The target is a Flavobacteriaceae protein of the catechol 2,3-dioxygenase-like lactoylglutathione lyase family, possibly a single domain of it. The binding site lies mostly on strands and mixes hydrophobic and charged side chains.

Target sequence: MSLLYKRITLCVADLERSLTIYRDILGFTINYIQPSEKDSFSYPVFNIPNEADLNFATMDSPTQERTFALTEIKGVPLPKQEGIHMTASVIKVDDLADVISKIKDLGLKTTDVKTDENDYATFIEQAFIDYDGHLIVLYQLMEKI

Starting minibinder, 75 residues: VAEVLRRLKNAAPNSPDAKRLYDLIVSNLRARGISLGSESAAAKRTVAESIKEFARREGMSVNDALDIVFGGTRF

Computed backbone of the complex, before any changes:
């Protein structure tokens, strides 16, 4: 039996706010957006109170269909992300400086850039925390050959 | 040179692309009489040329071929 890593799903407080990052800056494309019914399995899976309203967005990257998703949770406060970051989404980008500049314009926290170089390539790494406390790690690989 | 070979050798058991690229680099170094431990300009040039050759043969960009060798962050 083999497995397929299908997608990550991030819980967010405001779908359009998050789409500014994932659709408009990072370039994921919306596959579909659909409100979840009150009998959705998402409620017990994410431990979401029944009074909350859910809206599900699933997105494609250029190479992978429905690989990144957002579950919008309205009507209850989301937990504040504090302390150790428990997960990271690692995303390769074509122009890290451009992405990070746009992320900073949104007022979001970023790490310092880390640059490593060898005879064949330059590696640039930098991360940001989105509006809901999700850690996104970006890297760019620049050819020297 | 040594770092490229080390990364590819570590990936090779679970990556056919890494194994094929490793074998191509080793083959090209040996064909030119260059030791696998060499860090000479000729050795480095041979590695760079092998990565480009692999990209062309496999129909991928050089960036993608480099990502096979150096891909991933430190996490």
């Amino acid at each position: 039996m083999s497995l397929l890593y299908k997608r990550i799903t991030l819980c967010v407080a405001d779908l359009e706010r998050s789409l500014t990052i994932y659709r408009d800056i990072l370039g994921f494309t919306i596959n579909y957006i659909q409100p979840s019914e009150k009998d959705s399995f998402s409620y017990p899976v994410f431990n979401i109170p029944n009074e909350a309203d859910l809206n599900f967005a699933t997105m494609d990257s250029p190479t992978q269909e429905r690989t990144f998703a957002l579950t919008e949770i309205k009507g209850v406060p989301l937990p504040k992300q504090e302390g150790i970051h428990m997960t990271a989404s690692v995303i390769k980008v074509d122009d890290l400086a451009d992405v990070i500049s746009k992320i900073k314009d949104l007022g979001l926290k970023t790490t310092d850039v880390k640059t490593d170089e060898n005879d064949y390539a330059t590696f640039i790494e930098q991360a940001f925390i989105d509006y809901d406390g999700h850690l996104i790690v970006l890297y760019q690989l620049m050819e020297k050959i | 040179v040594a770092e490229v070979l080390r990364r590819l050798k570590n990936a090779a058991p679970n990556s056919p692309d890494a194994k094929r690229l490793y074998d191509l680099i080793v083959s090209n170094l040996r064909a030119r009489g260059i030791s696998l431990g060499s860090e000479s300009a000729a050795a480095k040039r041979t590695v760079a040329e092998s990565i480009k050759e692999f990209a062309r043969r496999e129909g991928m960009s050089v960036n993608d071929a480099l990502d096979i060798v150096f891909g991933g962050t430190r996490f």

All structures and outcomes here were computed, and none has been tested in the lab.

At the start, binder helix 3 lay against target Asp119, Tyr120 and Ile145. Helix 4 met target Lys92, Leu141 and Glu143, and the binder's tail stretched over target Phe123, Glu125, Val137 and Tyr139. Residues numbered 90 and up are always the target's. Each variant was made from, and compared with, the best design so far, the incumbent.

Thr73Arg ranked level with the incumbent and was not kept. The binder's tail threonine had rested against target Glu125 and Tyr139, whereas arginine found no lasting partner. Those threonine contacts appeared to be dispensable.

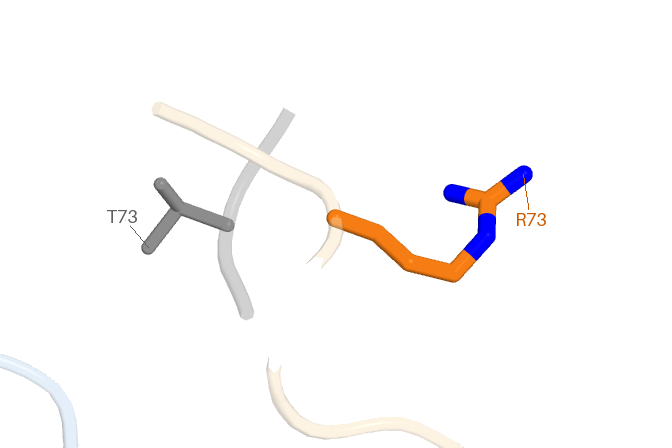
Thr73Arg, with the old binder overlaid on the new pose, old side chain gray and new orange; target residues, blue in these close-ups, are too distant to appear here. Dashes in these pictures mark polar contacts in a single prediction; the text goes by what most predictions agree on, which may be fewer bonds.

Asp64Tyr + Leu66Ile also left the ranking about where it was. In helix 4, Asp64 had only grazed Lys92, and tyrosine had no consistent contact. Ile66 traded Tyr120 for Ala121 but kept Leu141, Glu143 and Ile145, so a similar aliphatic side chain seemed tolerable there.

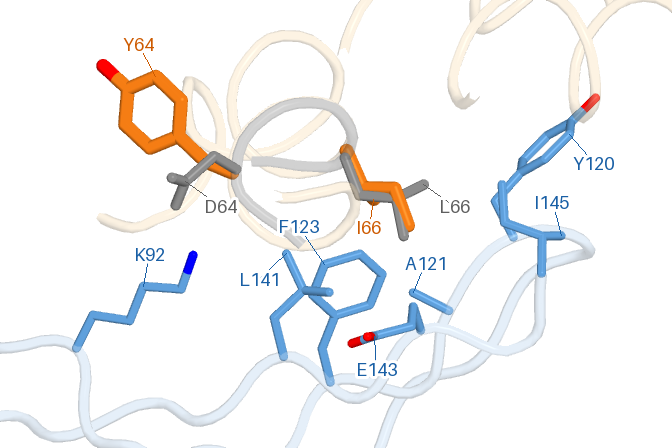
Asp64Tyr + Leu66Ile near target Lys92, Tyr120, Leu141, Glu143 and Ile145.

Ala48Gln ranked neither higher nor lower. Glutamine on helix 3 touched the same Tyr120 and Ile145 as alanine had. There was apparently room for the longer side chain, but no benefit from it.

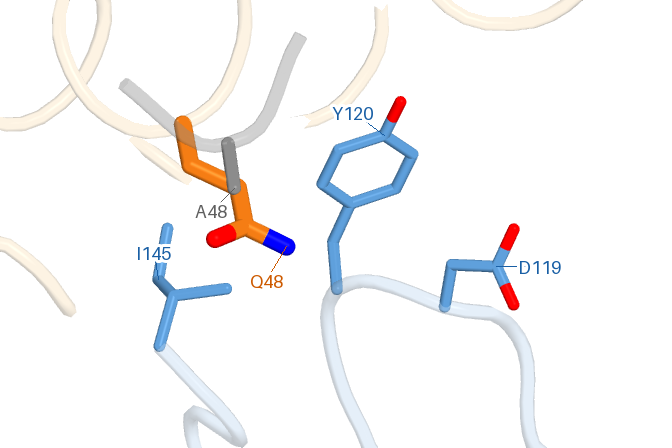
Ala48Gln beside target Asp119, Tyr120 and Ile145.

Asn63Leu + Leu66Tyr ranked lower. Binder Asn63 had hydrogen-bonded to Lys92 and the backbone of Leu141, and through its own backbone to Glu143. Leucine lost these bonds and simply leaned on Leu141 and Met142. Tyr66 gained a hydrogen bond to the Ile145 backbone, but binder Ile51 and Lys52 lost contact with that residue. Either mutation could have been responsible.

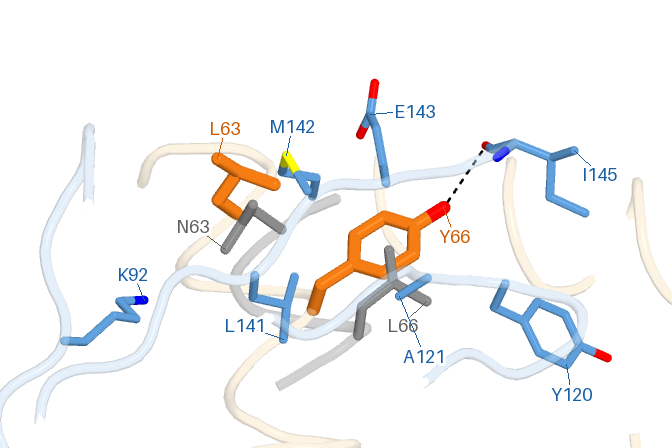
Asn63Leu + Leu66Tyr among target Lys92, Tyr120, Leu141, Met142, Glu143 and Ile145.

Glu3Asp + Asp67Glu ranked higher and became the incumbent. Position 3, in helix 1, had no regular target contact in either form. On helix 4, Glu67 preserved the salt bridge to Lys92 and added a hydrogen bond to Tyr139, plausibly helped by its extra methylene.

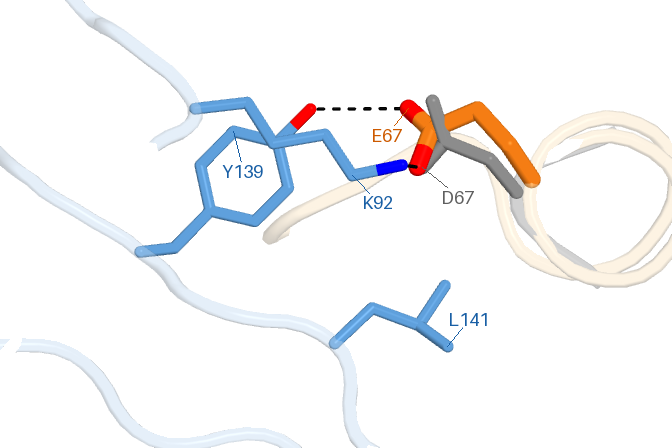
Asp67Glu with target Lys92, Tyr139 and Leu141.

Glu67Asp ranked lower. This reversal left Asp3 in place, so it isolated glutamate at 67 as beneficial. The contacts did not show why, since aspartate now reached both Lys92 and Tyr139 too. The longer side chain may make those bonds with less strain.

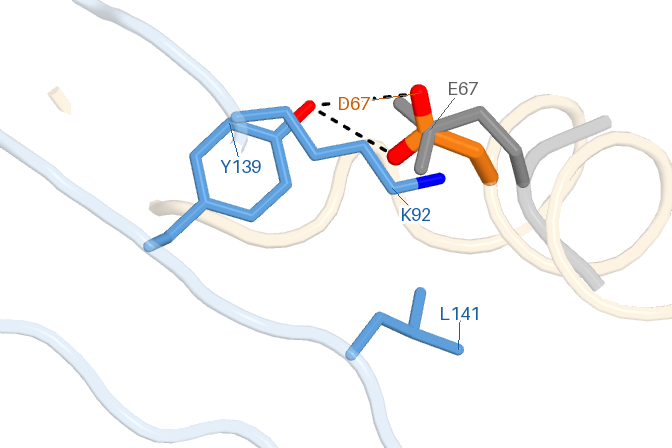
Glu67Asp with target Lys92, Tyr139 and Leu141.

With Leu66Phe + Phe75Leu, the design ranked lower. The ring at 66 picked up Tyr120 but lost Ile145, as did binder Ile51 and Val62. At the binder's C-terminus, Leu75 lay on Val90 and Val137 instead of Phe123. The two effects could not be separated, though the loosening around Ile145 echoed the Tyr66 variant.

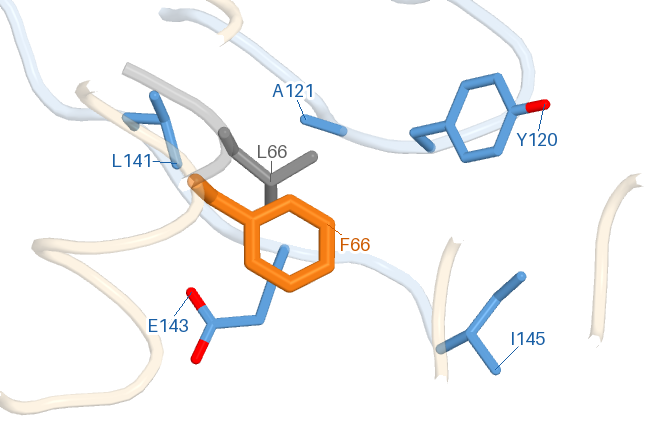
Leu66Phe amid target Tyr120, Ala121, Leu141, Glu143 and Ile145.

Lys44Tyr + Asn63Phe ranked far lower. Tyr44, on helix 3, touched Asp119 and Tyr120 but could not replace lysine's salt bridge to Asp119. Phe63 lay against Lys92 and Leu141 without any of asparagine's hydrogen bonds. The binder shifted and Glu67 lost its bridge to Lys92, so the likely cost was several polar anchors at once.

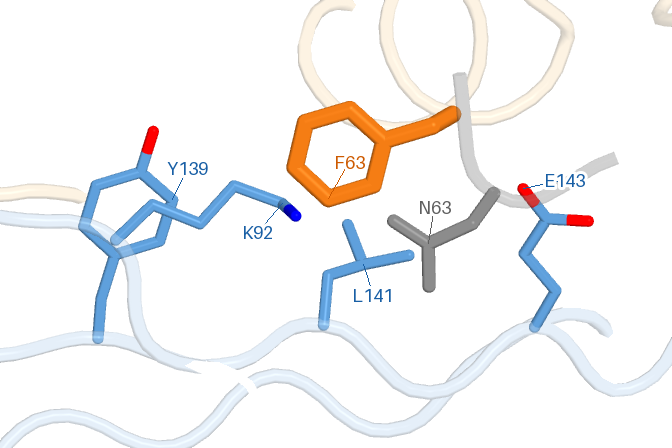
Asn63Phe facing target Lys92, Tyr139, Leu141 and Glu143.

Asn63Glu + Phe75Tyr fell far below the incumbent. Glu63 still touched Leu141, but it lost the hydrogen bonds and brought a negative charge close to Glu143. Tyr75 moved from Phe123 to Glu125 and Val137. Repulsion and missing bonds at 63 offer a reasonable explanation, though the tyrosine may have contributed.

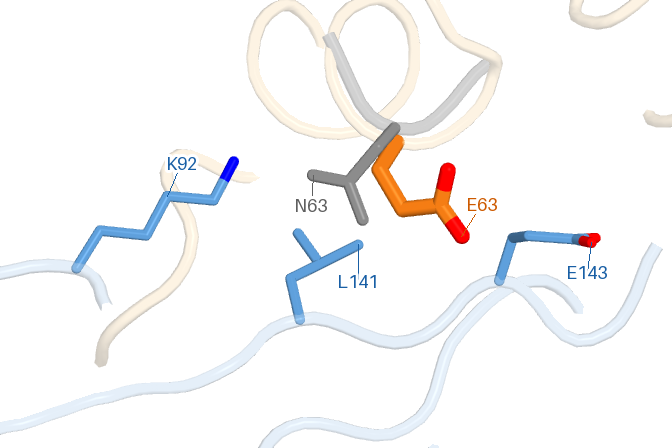
Asn63Glu next to target Lys92, Leu141 and Glu143.

Val4Ser made no real difference to the ranking and was set aside. The helix 1 valine had touched Tyr120, and serine did not. The binder shifted, and its Glu39 hydrogen-bonded to Tyr120 while approaching the like-charged Asp119. The valine contact seemed replaceable.

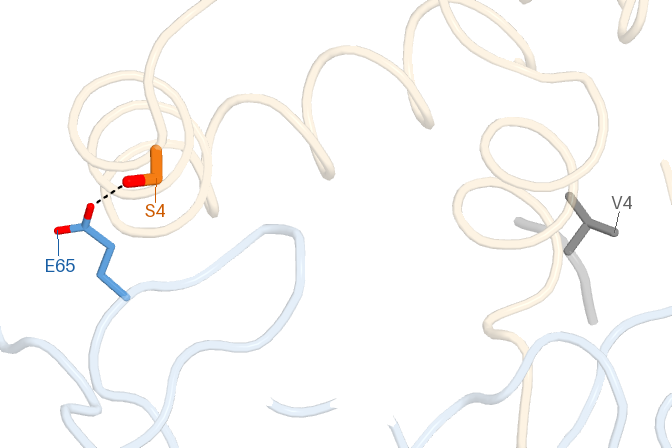
Val4Ser, with the old binder overlaid on the new pose and the target's Glu65 drawn.

Lys52Ala + Val62Leu ranked lower. Alanine removed the contact that lysine's long chain made with Ile145 from helix 3. Leu62, on helix 4, kept valine's partners, Glu143 and Ile145, yet binder Ile51 and Leu66 both came away from Ile145. Either the truncation or the added bulk may have disturbed the cluster around it.

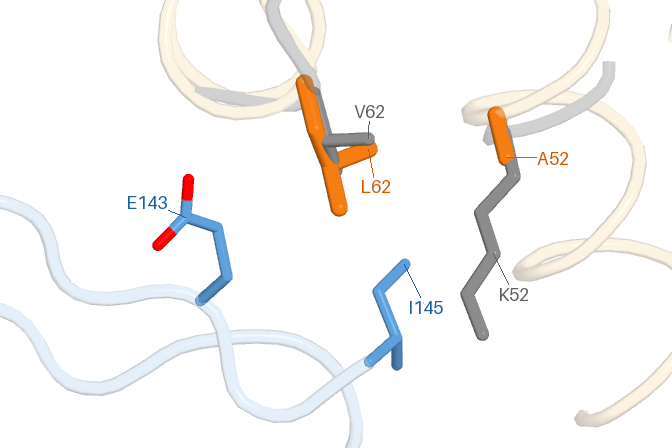
Lys52Ala + Val62Leu around target Glu143 and Ile145.

For Val1Tyr + Thr73Leu, the result was a lower rank. Tyr1 settled against Tyr120, which the N-terminal valine had only brushed. Leu73 kept Tyr139 and swapped Glu125 for Val90. Elsewhere, binder Ile51 lost Ile145 and Phe70 lost Asn118. The new hydrophobic contacts did not pay off, and neither mutation stood out as the cause.

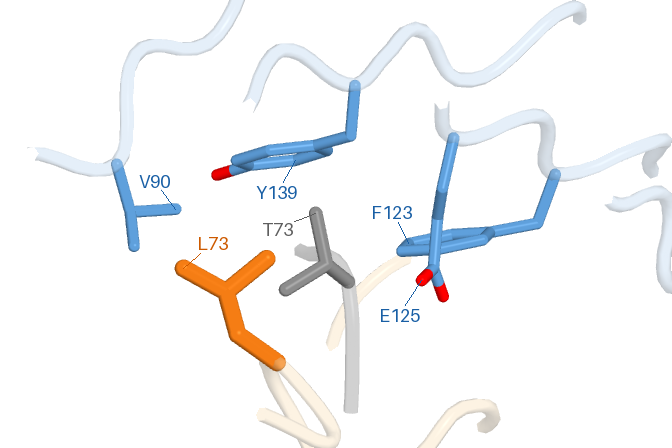
Thr73Leu by target Val90, Phe123, Glu125 and Tyr139.

Ala48Phe + Glu67Val ranked much lower. Phe48 kept alanine's partners, Tyr120 and Ile145, but the binder moved and its Ile51 and Lys52 left Ile145. Val67 touched Leu141 and could form neither the Lys92 salt bridge nor the Tyr139 hydrogen bond. That loss probably mattered, as even aspartate had been a setback, though the ring at 48 may also have crowded the interface.

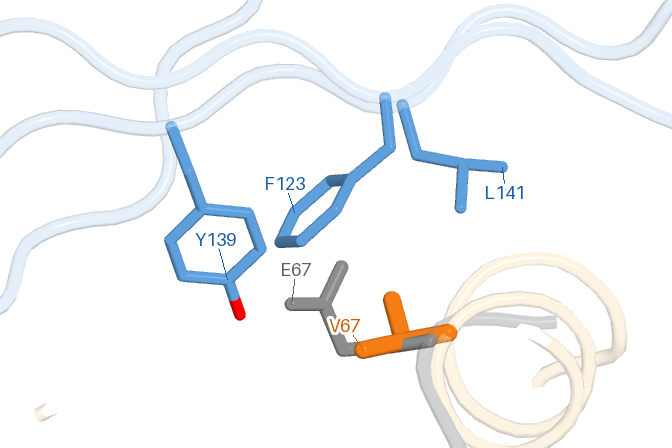
Glu67Val near target Phe123, Tyr139 and Leu141, with the old binder overlaid on the new pose.

Leu66Glu + Arg74Thr ranked far lower, and the binder could not be placed reliably on the target. Leu66 had sat against Leu141, Glu143 and Ile145, an unwelcoming spot for a carboxylate, while the tail's Arg74 had formed a salt bridge with Glu125. Either loss could have mattered, but there were no trustworthy new contacts to check.

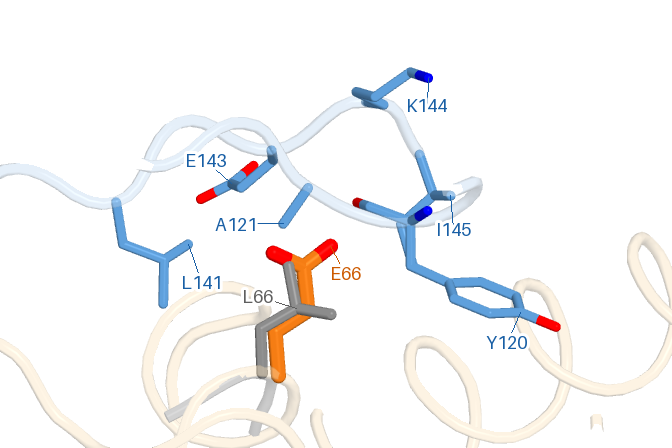
Leu66Glu overlaid on the earlier design's pose, with target Tyr120, Leu141, Glu143 and Ile145.

Asn63Asp + Phe70Tyr ranked far lower too. Asp63 formed a salt bridge with Lys92, but lost the bonds to Leu141 and Glu143 and put its charge beside the latter. Just past helix 4, Tyr70 stayed on Phe123, left Tyr120 and hydrogen-bonded to Asn118 and the Ala121 backbone. The resemblance to Glu63 suggested that an acid was the trouble, without clearing the tyrosine.

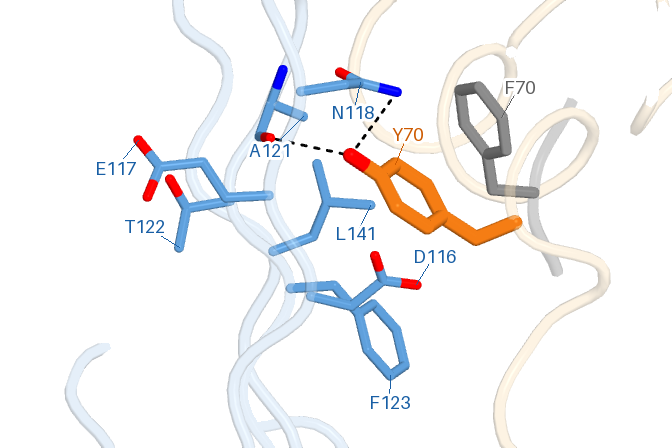
Phe70Tyr among target Asp116, Asn118, Ala121 and Phe123.

Phe75Val ranked higher and took over as the incumbent. The terminal phenylalanine had been lying on Phe123, and valine rested on Val137 instead. A compact hydrophobic group may fit this strand surface more easily. Leucine and tyrosine had also reached Val137, but their accompanying mutations prevented a fair comparison.

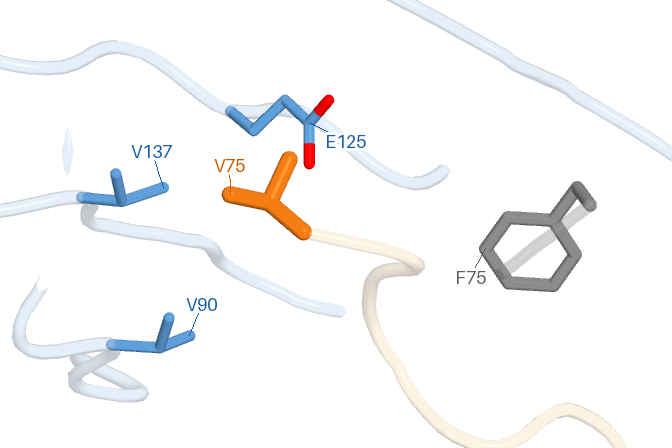
Phe75Val with target Val90, Glu125 and Val137, the old binder overlaid on the new pose.

Phe70Val + Thr73Arg ranked higher and was kept. Val70 held on to Phe123 and exchanged Asn118 and Tyr120 for Asp116, Ala121 and Leu141, perhaps because its smaller size let the loop settle closer. Arg73 gave up Glu125 and Tyr139 and only skimmed Thr115 and Asp116. Elsewhere, binder Asp64 gained a salt bridge to Lys92. Arginine alone had been neutral in the starting design, which points toward the valine, but Val70 was never tried separately.

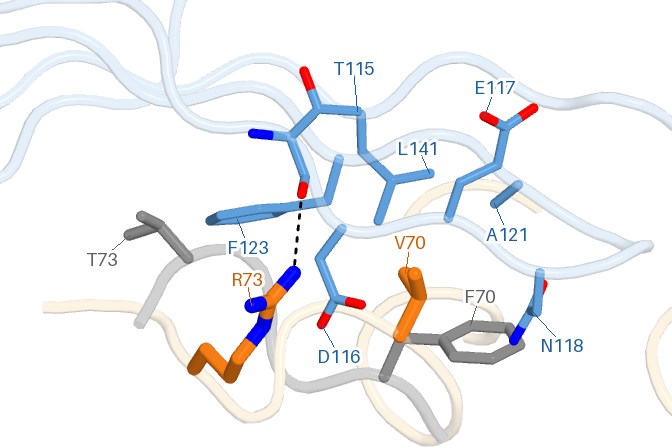
Phe70Val + Thr73Arg near target Thr115, Asp116, Ala121, Phe123 and Leu141, with the old binder overlaid on the new pose.

That variant was the best overall, carrying Glu3Asp + Asp67Glu + Phe70Val + Thr73Arg + Phe75Val. It ranked far higher than the start, and its interface was predicted with confidence.

Final sequence: VADVLRRLKNAAPNSPDAKRLYDLIVSNLRARGISLGSESAAAKRTVAESIKEFARREGMSVNDALEIVVGGRRV

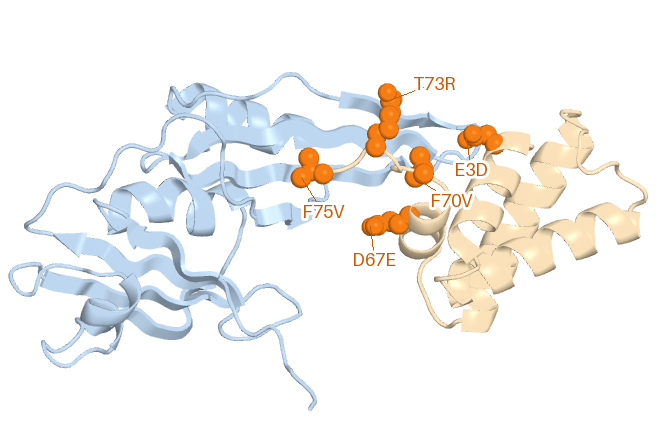
The final complex, target pale blue and binder pale orange, with side chains that differ from the start as orange spheres.

The predictions favor a polar anchor on binder helix 4. Glutamate at 67, bonded to target Lys92 and Tyr139, did better than aspartate in a direct comparison. Asparagine at 63 suits Lys92, Glu143 and the Leu141 backbone. Every variant with a hydrophobic or acidic residue there ranked lower, although each carried a second mutation.

Next to that anchor, the predictions favor close hydrophobic contact with target Tyr120, Leu141 and Ile145. Binder Ile51, Lys52, Val62 and an aliphatic residue at 66 supplied much of it, with Lys44 pairing with Asp119 alongside. Aromatics or an acid at 66 look best avoided, with the same caveat about paired mutations, as does anything that pulls helix 3 off Ile145. Binder positions 4, 48 and 73 each tolerated a substitution.

In the tail, the predictions favor small branched side chains: valine at 75 against target Val137 and, less certainly, valine at 70 against Ala121, Phe123 and Leu141. With both in place, the modelled tail also hydrogen-bonded through its backbone to target Asp116, Asn118 and Glu125.